Student: What surface does this 94-residue minibinder cover on its target, a DUF2171 domain-containing protein from Deinococcus?

Tutor: Its second and third helices lie across a patch of strands, loops and short helices. All structures and binding outcomes here are computed, not measured.

Student: The target sequence is MTSTDFPQSAGIHPGMDVVCADGVVRGQVLGVAEPYLQMSDPVDGRAHHVPLSEVARTDTQVHLKLTYQQLINML

The starting binder is SEEELKEEKARRILEEVREIREKEYENVKDWKYDLIEAAVEMLQVVEDEAIKKAIEEGQMEIHKAVMNGDYEKARELIDEVLEFMAEELEEMLQ

Predicted complex (target, then binder):
């Protein structure tokens, strides 16, 4: 149990890699704006909002339920 | 006062929502993007949990439609959610 991550959803910090379900790293966490994960996209240079419900788990990285292709289609 | 600041922010968000709704977007993803940014701000001033949930659910349906490539449906949903957002902000400001 970690209670130190109050400015963001539990365990999500700026700079963490965002990893798709198929193992592809597609950007980095910028922050959390409930109900969204805010992430960078190195391809289009924009900040994007991905629903927090699409986060499968968080360890040193944020792992999405979405595959790379699904994420690209949603962005 | 805090109440006055909240009302000023809500009024600014209402104007923004109206502008987003009336603007012509060639790319539906850009229309969605602007909606979501306005909604993030609106959720900070709305306290009614049922209204917050309705906005969040609408946003999720928009994401699904875009992800599935159903852009006509996405445009319908975006307009409906923007209308709902405007109506609730107008109600709040009465």

Tag the binder mutation Tyr33 to Ile: better, worse or tie?

Tutor: Predicted worse. Tyr33 hydrogen-bonds to the backbone of target Ala47, which isoleucine's side chain cannot do. The mutant has no reliable placement, so the cause is uncertain.

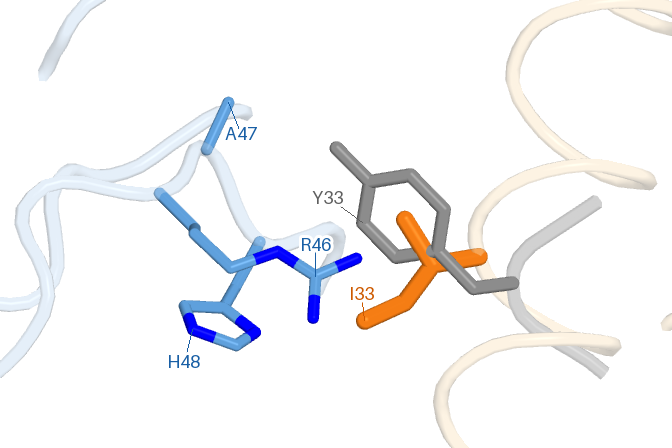
Tyr33 to Ile near target Arg46, Ala47 and His48, with the old side chain gray, the new one orange and target residues blue. These views use one predicted model apiece and draw its polar contacts as dashes; a bond that most other predictions lack is treated as absent in the text.

Student: Does Lys29 to His reduce affinity?

Tutor: Yes, predicted affinity falls. Lys29, in helix 2, hydrogen-bonds to the backbone of target Asn73 and rests against Leu75. Histidine may lack the reach, but its contacts cannot be modelled with confidence.

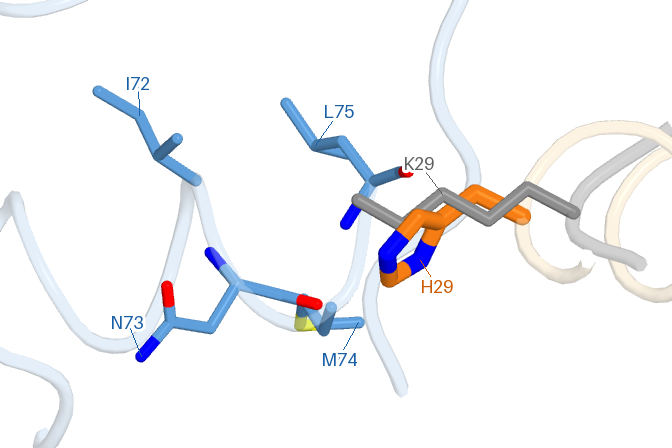
Lys29 to His near target Asn73 and Leu75.

Student: True or false: Asp30 to Glu would outperform the best design so far.

Tutor: False, they are predicted to tie. Either acid forms a salt bridge with target Arg46, so the extra length seems tolerated.

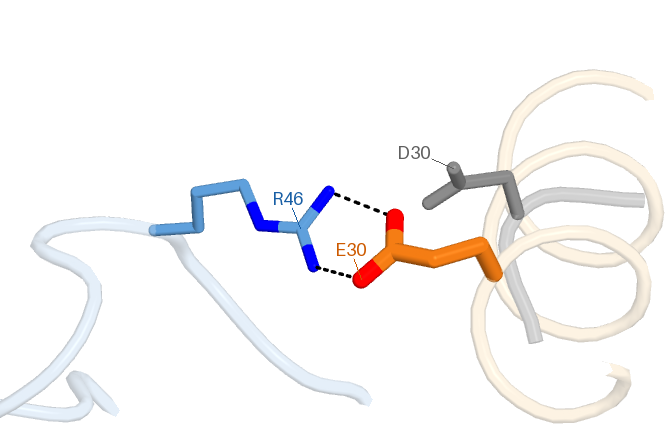
Asp30 to Glu near target Arg46.

Student: Say we engineer in Gln59 to Phe, in helix 3. Gain, loss or no real change?

Tutor: No real change is expected. Glutamine lies against target Tyr36 and hydrogen-bonds to it. Phenylalanine keeps only the packing, which perhaps offsets the lost bond.

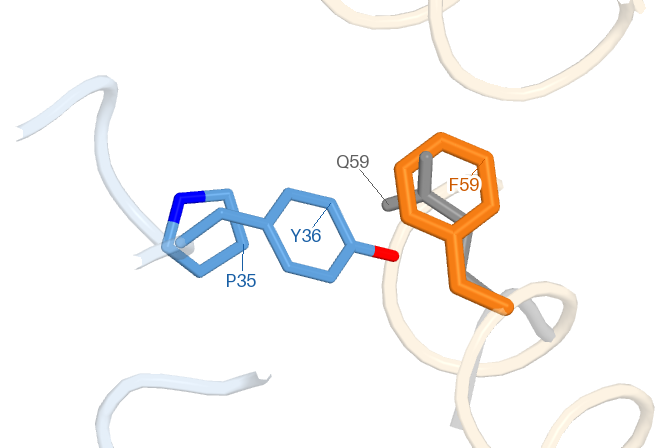
Gln59 to Phe near target Pro35 and Tyr36.

Student: How would you tag Glu56 to Asp?

Tutor: Worse, by prediction. Glu56, in helix 3, leans on target Pro35 in a loop. The mutant's placement is unclear, but since the charge is unchanged, length may be what matters.

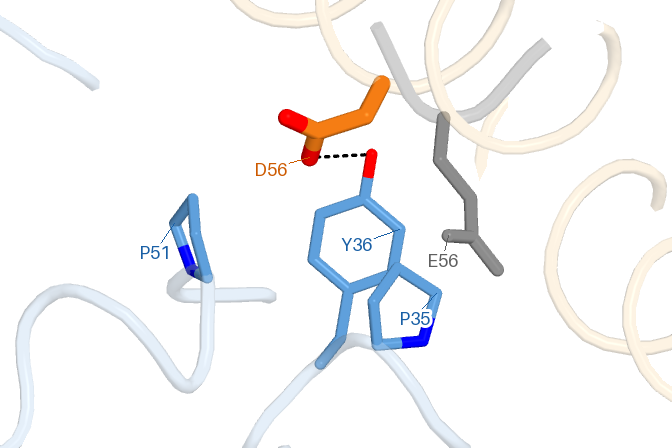
Glu56 to Asp near target Pro35, Tyr36 and Pro51.

Student: Does Trp31 to Tyr weaken binding?

Tutor: No, computed affinity seems steady. Neither ring at this helix 2 position makes lasting contact with the target.

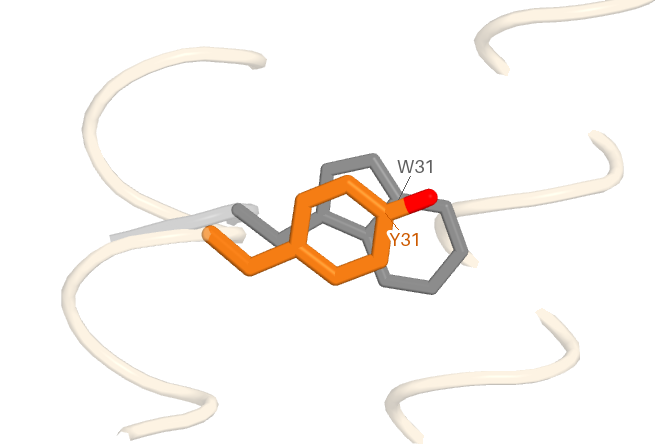
Trp31 to Tyr, with no target residue close enough to draw.

Student: True or false: Gln59 to Leu would beat the best design so far.

Tutor: True, by a large predicted margin, and it is carried forward. Leucine gives up the hydrogen bond but stays against target Tyr36, while binder Met60 gains contact with Pro35 and Tyr36. Since phenylalanine only tied, a smaller nonpolar group may let these surfaces fit more closely.

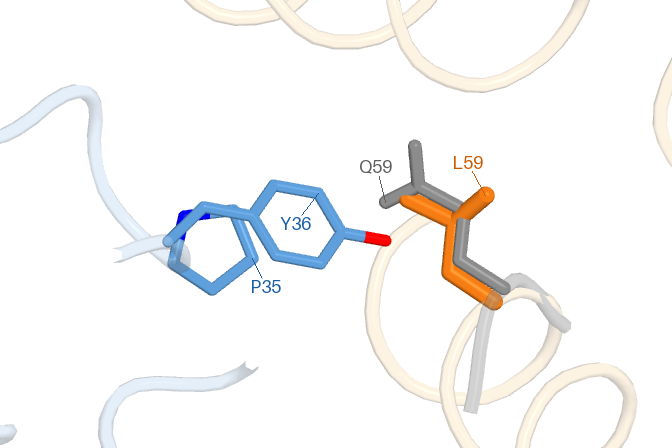
Gln59 to Leu near target Pro35 and Tyr36.

Student: Suppose we add Met60 to Leu. Gain, loss or neither?

Tutor: A predicted loss. Methionine spans target Pro35, Tyr36 and Pro51, whereas leucine touches only Pro51. A long, flexible chain probably suits this spread-out patch better than a branched one.

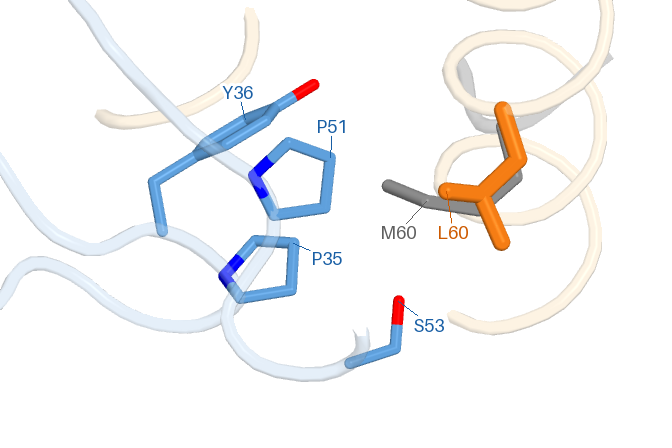
Met60 to Leu near target Pro35, Tyr36 and Pro51.

Student: Better, worse or tie for Ile36 to Leu?

Tutor: Far worse in the prediction, with no dependable bound arrangement. Binder Ile36, in helix 2, nestles against target Tyr36 and His49, both on strands. Leucine is the same size but branches farther out, so shape is the likely issue.

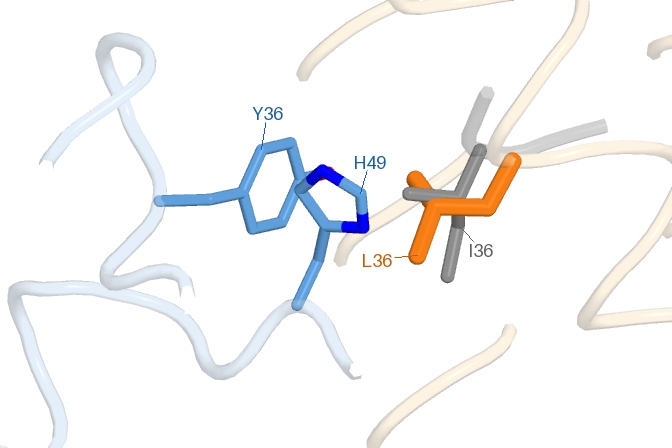
Ile36 to Leu near target Tyr36 and His49.

Student: Does Glu56 to Pro lower affinity?

Tutor: Yes, modelled affinity drops sharply. Proline still meets target Pro35, but binder Met60 loses Pro35 and Tyr36. Proline lacks a backbone hydrogen-bond donor and may distort helix 3.

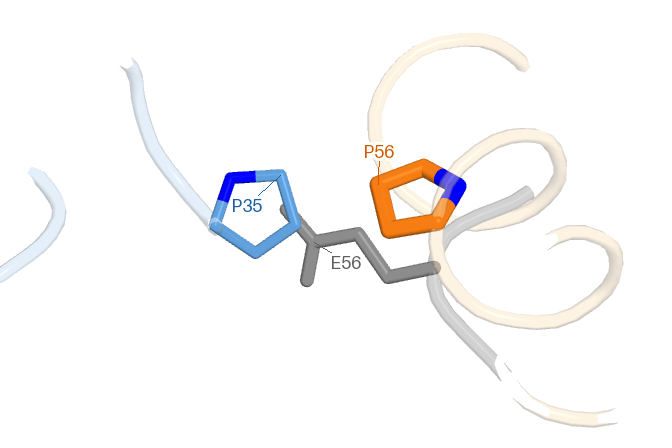
Glu56 to Pro near target Pro35.

Student: True or false: Lys32 to Tyr, in helix 2, would outperform the best design so far.

Tutor: False, a tie is predicted. Lysine's hydrogen bond to the backbone of target Met74 gives way to one with Tyr36. Binder His63 shifts its hydrogen bond from target Tyr36 to Glu54, binder Val40 trades Tyr36 for Ala33, and binder Lys29 loses a bond to Ile72's backbone. The exchanges apparently balance.

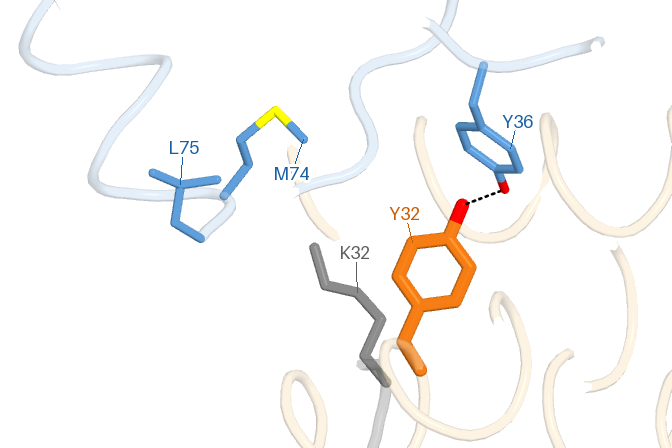
Lys32 to Tyr near target Tyr36, Met74 and Leu75.

Student: Say we put in Leu59 to Val. What happens to binding?

Tutor: A predicted gain, making this the best design so far. Valine still sits against target Tyr36. Binder Glu37 gains a hydrogen bond to target His49, and Val40 gains contact with it, while binder Ile36 loses Tyr36 and Met60 loses Pro35 and Tyr36. The smaller side chain may let the binder settle toward His49, so Met60's wider reach seems dispensable here.

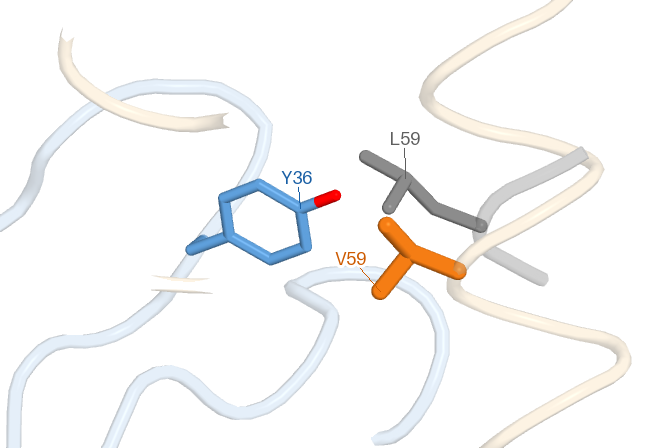
Leu59 to Val near target Tyr36.

Student: Which tag does Lys32 to Leu get?

Tutor: Far worse, as modelled. The hydrogen bond to target Met74's backbone disappears, and leucine finds no stable contact. Given that tyrosine tied, this position appears to need a long side chain with a hydrogen-bond donor.

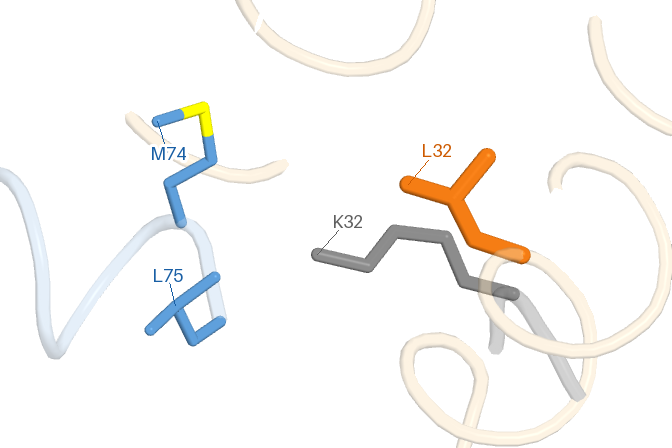
Lys32 to Leu near target Met74 and Leu75.

Student: Does Glu56 to Ala cost affinity?

Tutor: Yes, it is expected to. Glutamate rests on target Pro35, while alanine only grazes Pro35 and Tyr36. Aspartate and proline are also shorter and also fared worse, which suggests reach matters.

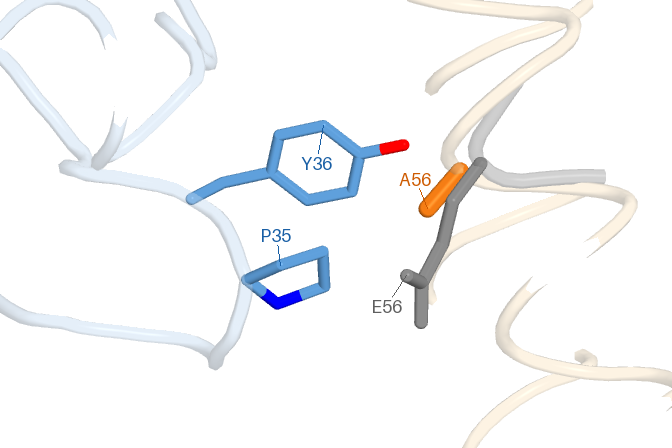
Glu56 to Ala near target Pro35 and Tyr36.

Student: True or false: Lys29 to His, now alongside Val59, would beat the best design so far.

Tutor: False, it is predicted to do far worse. Lysine hydrogen-bonds to the backbones of target Ile72 and Asn73 and touches Leu75. Histidine contacts Asn73 and Leu75 but bonds to Leu75's backbone instead. A short, mostly neutral ring seems a poor substitute for a flexible, charged amine in either background.

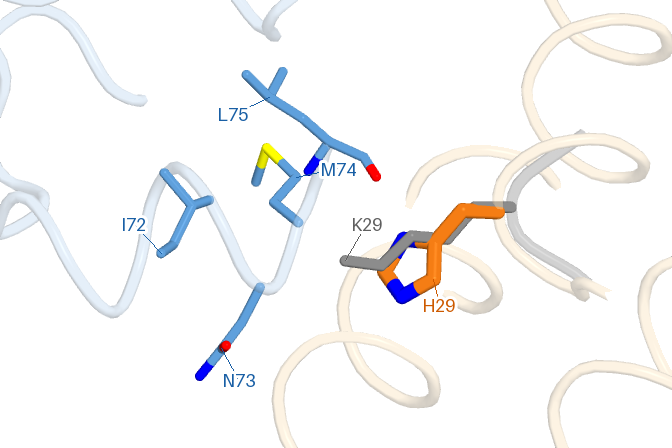
Lys29 to His near target Ile72, Asn73 and Leu75.

Student: Suppose we introduce Val66 to Lys, in helix 3. Gain, loss or no real change?

Tutor: A computed gain, and it is kept. Valine touches target Met74, whereas lysine hydrogen-bonds to Asn73's backbone and lies along Leu75. Binder Lys29 exchanges its bonds to Ile72 and Asn73 for a salt bridge with target Asp44, and binder Tyr33 loses its bond to Ala47. Lys66 plausibly takes over at the exposed backbone, freeing Lys29 to pair with the acid.

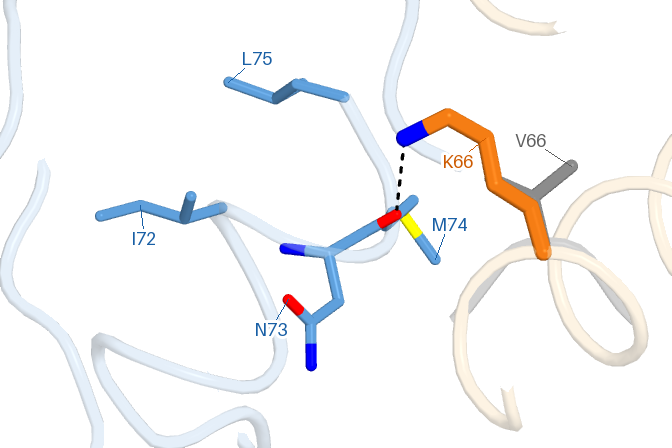
Val66 to Lys near target Asn73, Met74 and Leu75.

Student: Tag Tyr33 to His: better, worse or tie?

Tutor: Predicted worse. Both rings lie against target Arg46, and histidine adds a hydrogen bond to Ala47's backbone. Binder Lys66 gains one to Leu75's backbone, while binder Met67 loses target Gln70. These contacts don't readily explain the result, though with isoleucine also worse, a larger aromatic ring may matter.

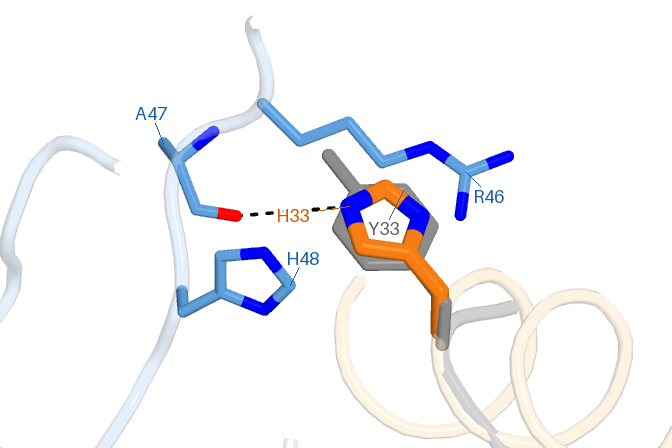
Tyr33 to His near target Arg46 and Ala47.

Student: Does Ala50 to Glu reduce affinity?

Tutor: No, predicted affinity holds. This helix 3 position has no persistent target contact with either side chain.

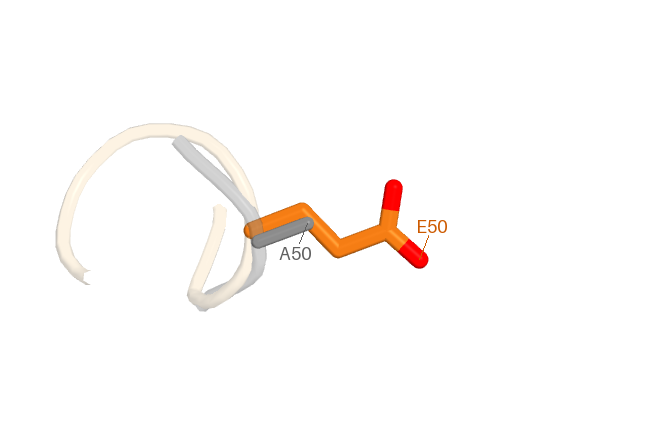
Ala50 to Glu, with no target residue close enough to draw.

Student: Which design is best overall?

Tutor: The one with Gln59 to Val, reached through leucine, and Val66 to Lys. It is predicted to bind far better than the start, with a confidently modelled interface.

Its sequence is SEEELKEEKARRILEEVREIREKEYENVKDWKYDLIEAAVEMLQVVEDEAIKKAIEEGVMEIHKAKMNGDYEKARELIDEVLEFMAEELEEMLQ

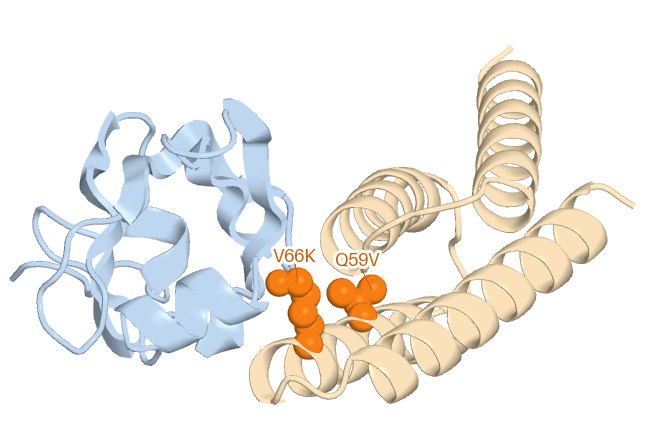
The whole final complex, with the target pale blue, the binder pale orange and side chains that differ from the start as orange spheres.

Student: So what does this target want from a binder?

Tutor: At the nonpolar center, the predictions favor a compact aliphatic side chain at binder position 59 against target Tyr36, isoleucine at 36 against His49, and methionine at 60 against Pro51. Binder Val40, Glu37, His63 and Met67 add contacts with target Tyr36, His49, Pro51 and Met74, though they were never varied.

Around that center, they favor long, polar side chains: lysine at 66 for target Asn73's backbone, lysine at 29 for Asp44, and a donor at 32, either lysine for Met74's backbone or tyrosine for Tyr36. Target Arg46 suits either acid at binder position 30 and tyrosine at 33, while Pro35 suits glutamate at 56. Positions 31 and 50 tolerate the substitutions tried.

The predictions argue against leucine at 32, 36 or 60, histidine at 29 or 33, isoleucine at 33, and shorter side chains at 56, especially proline.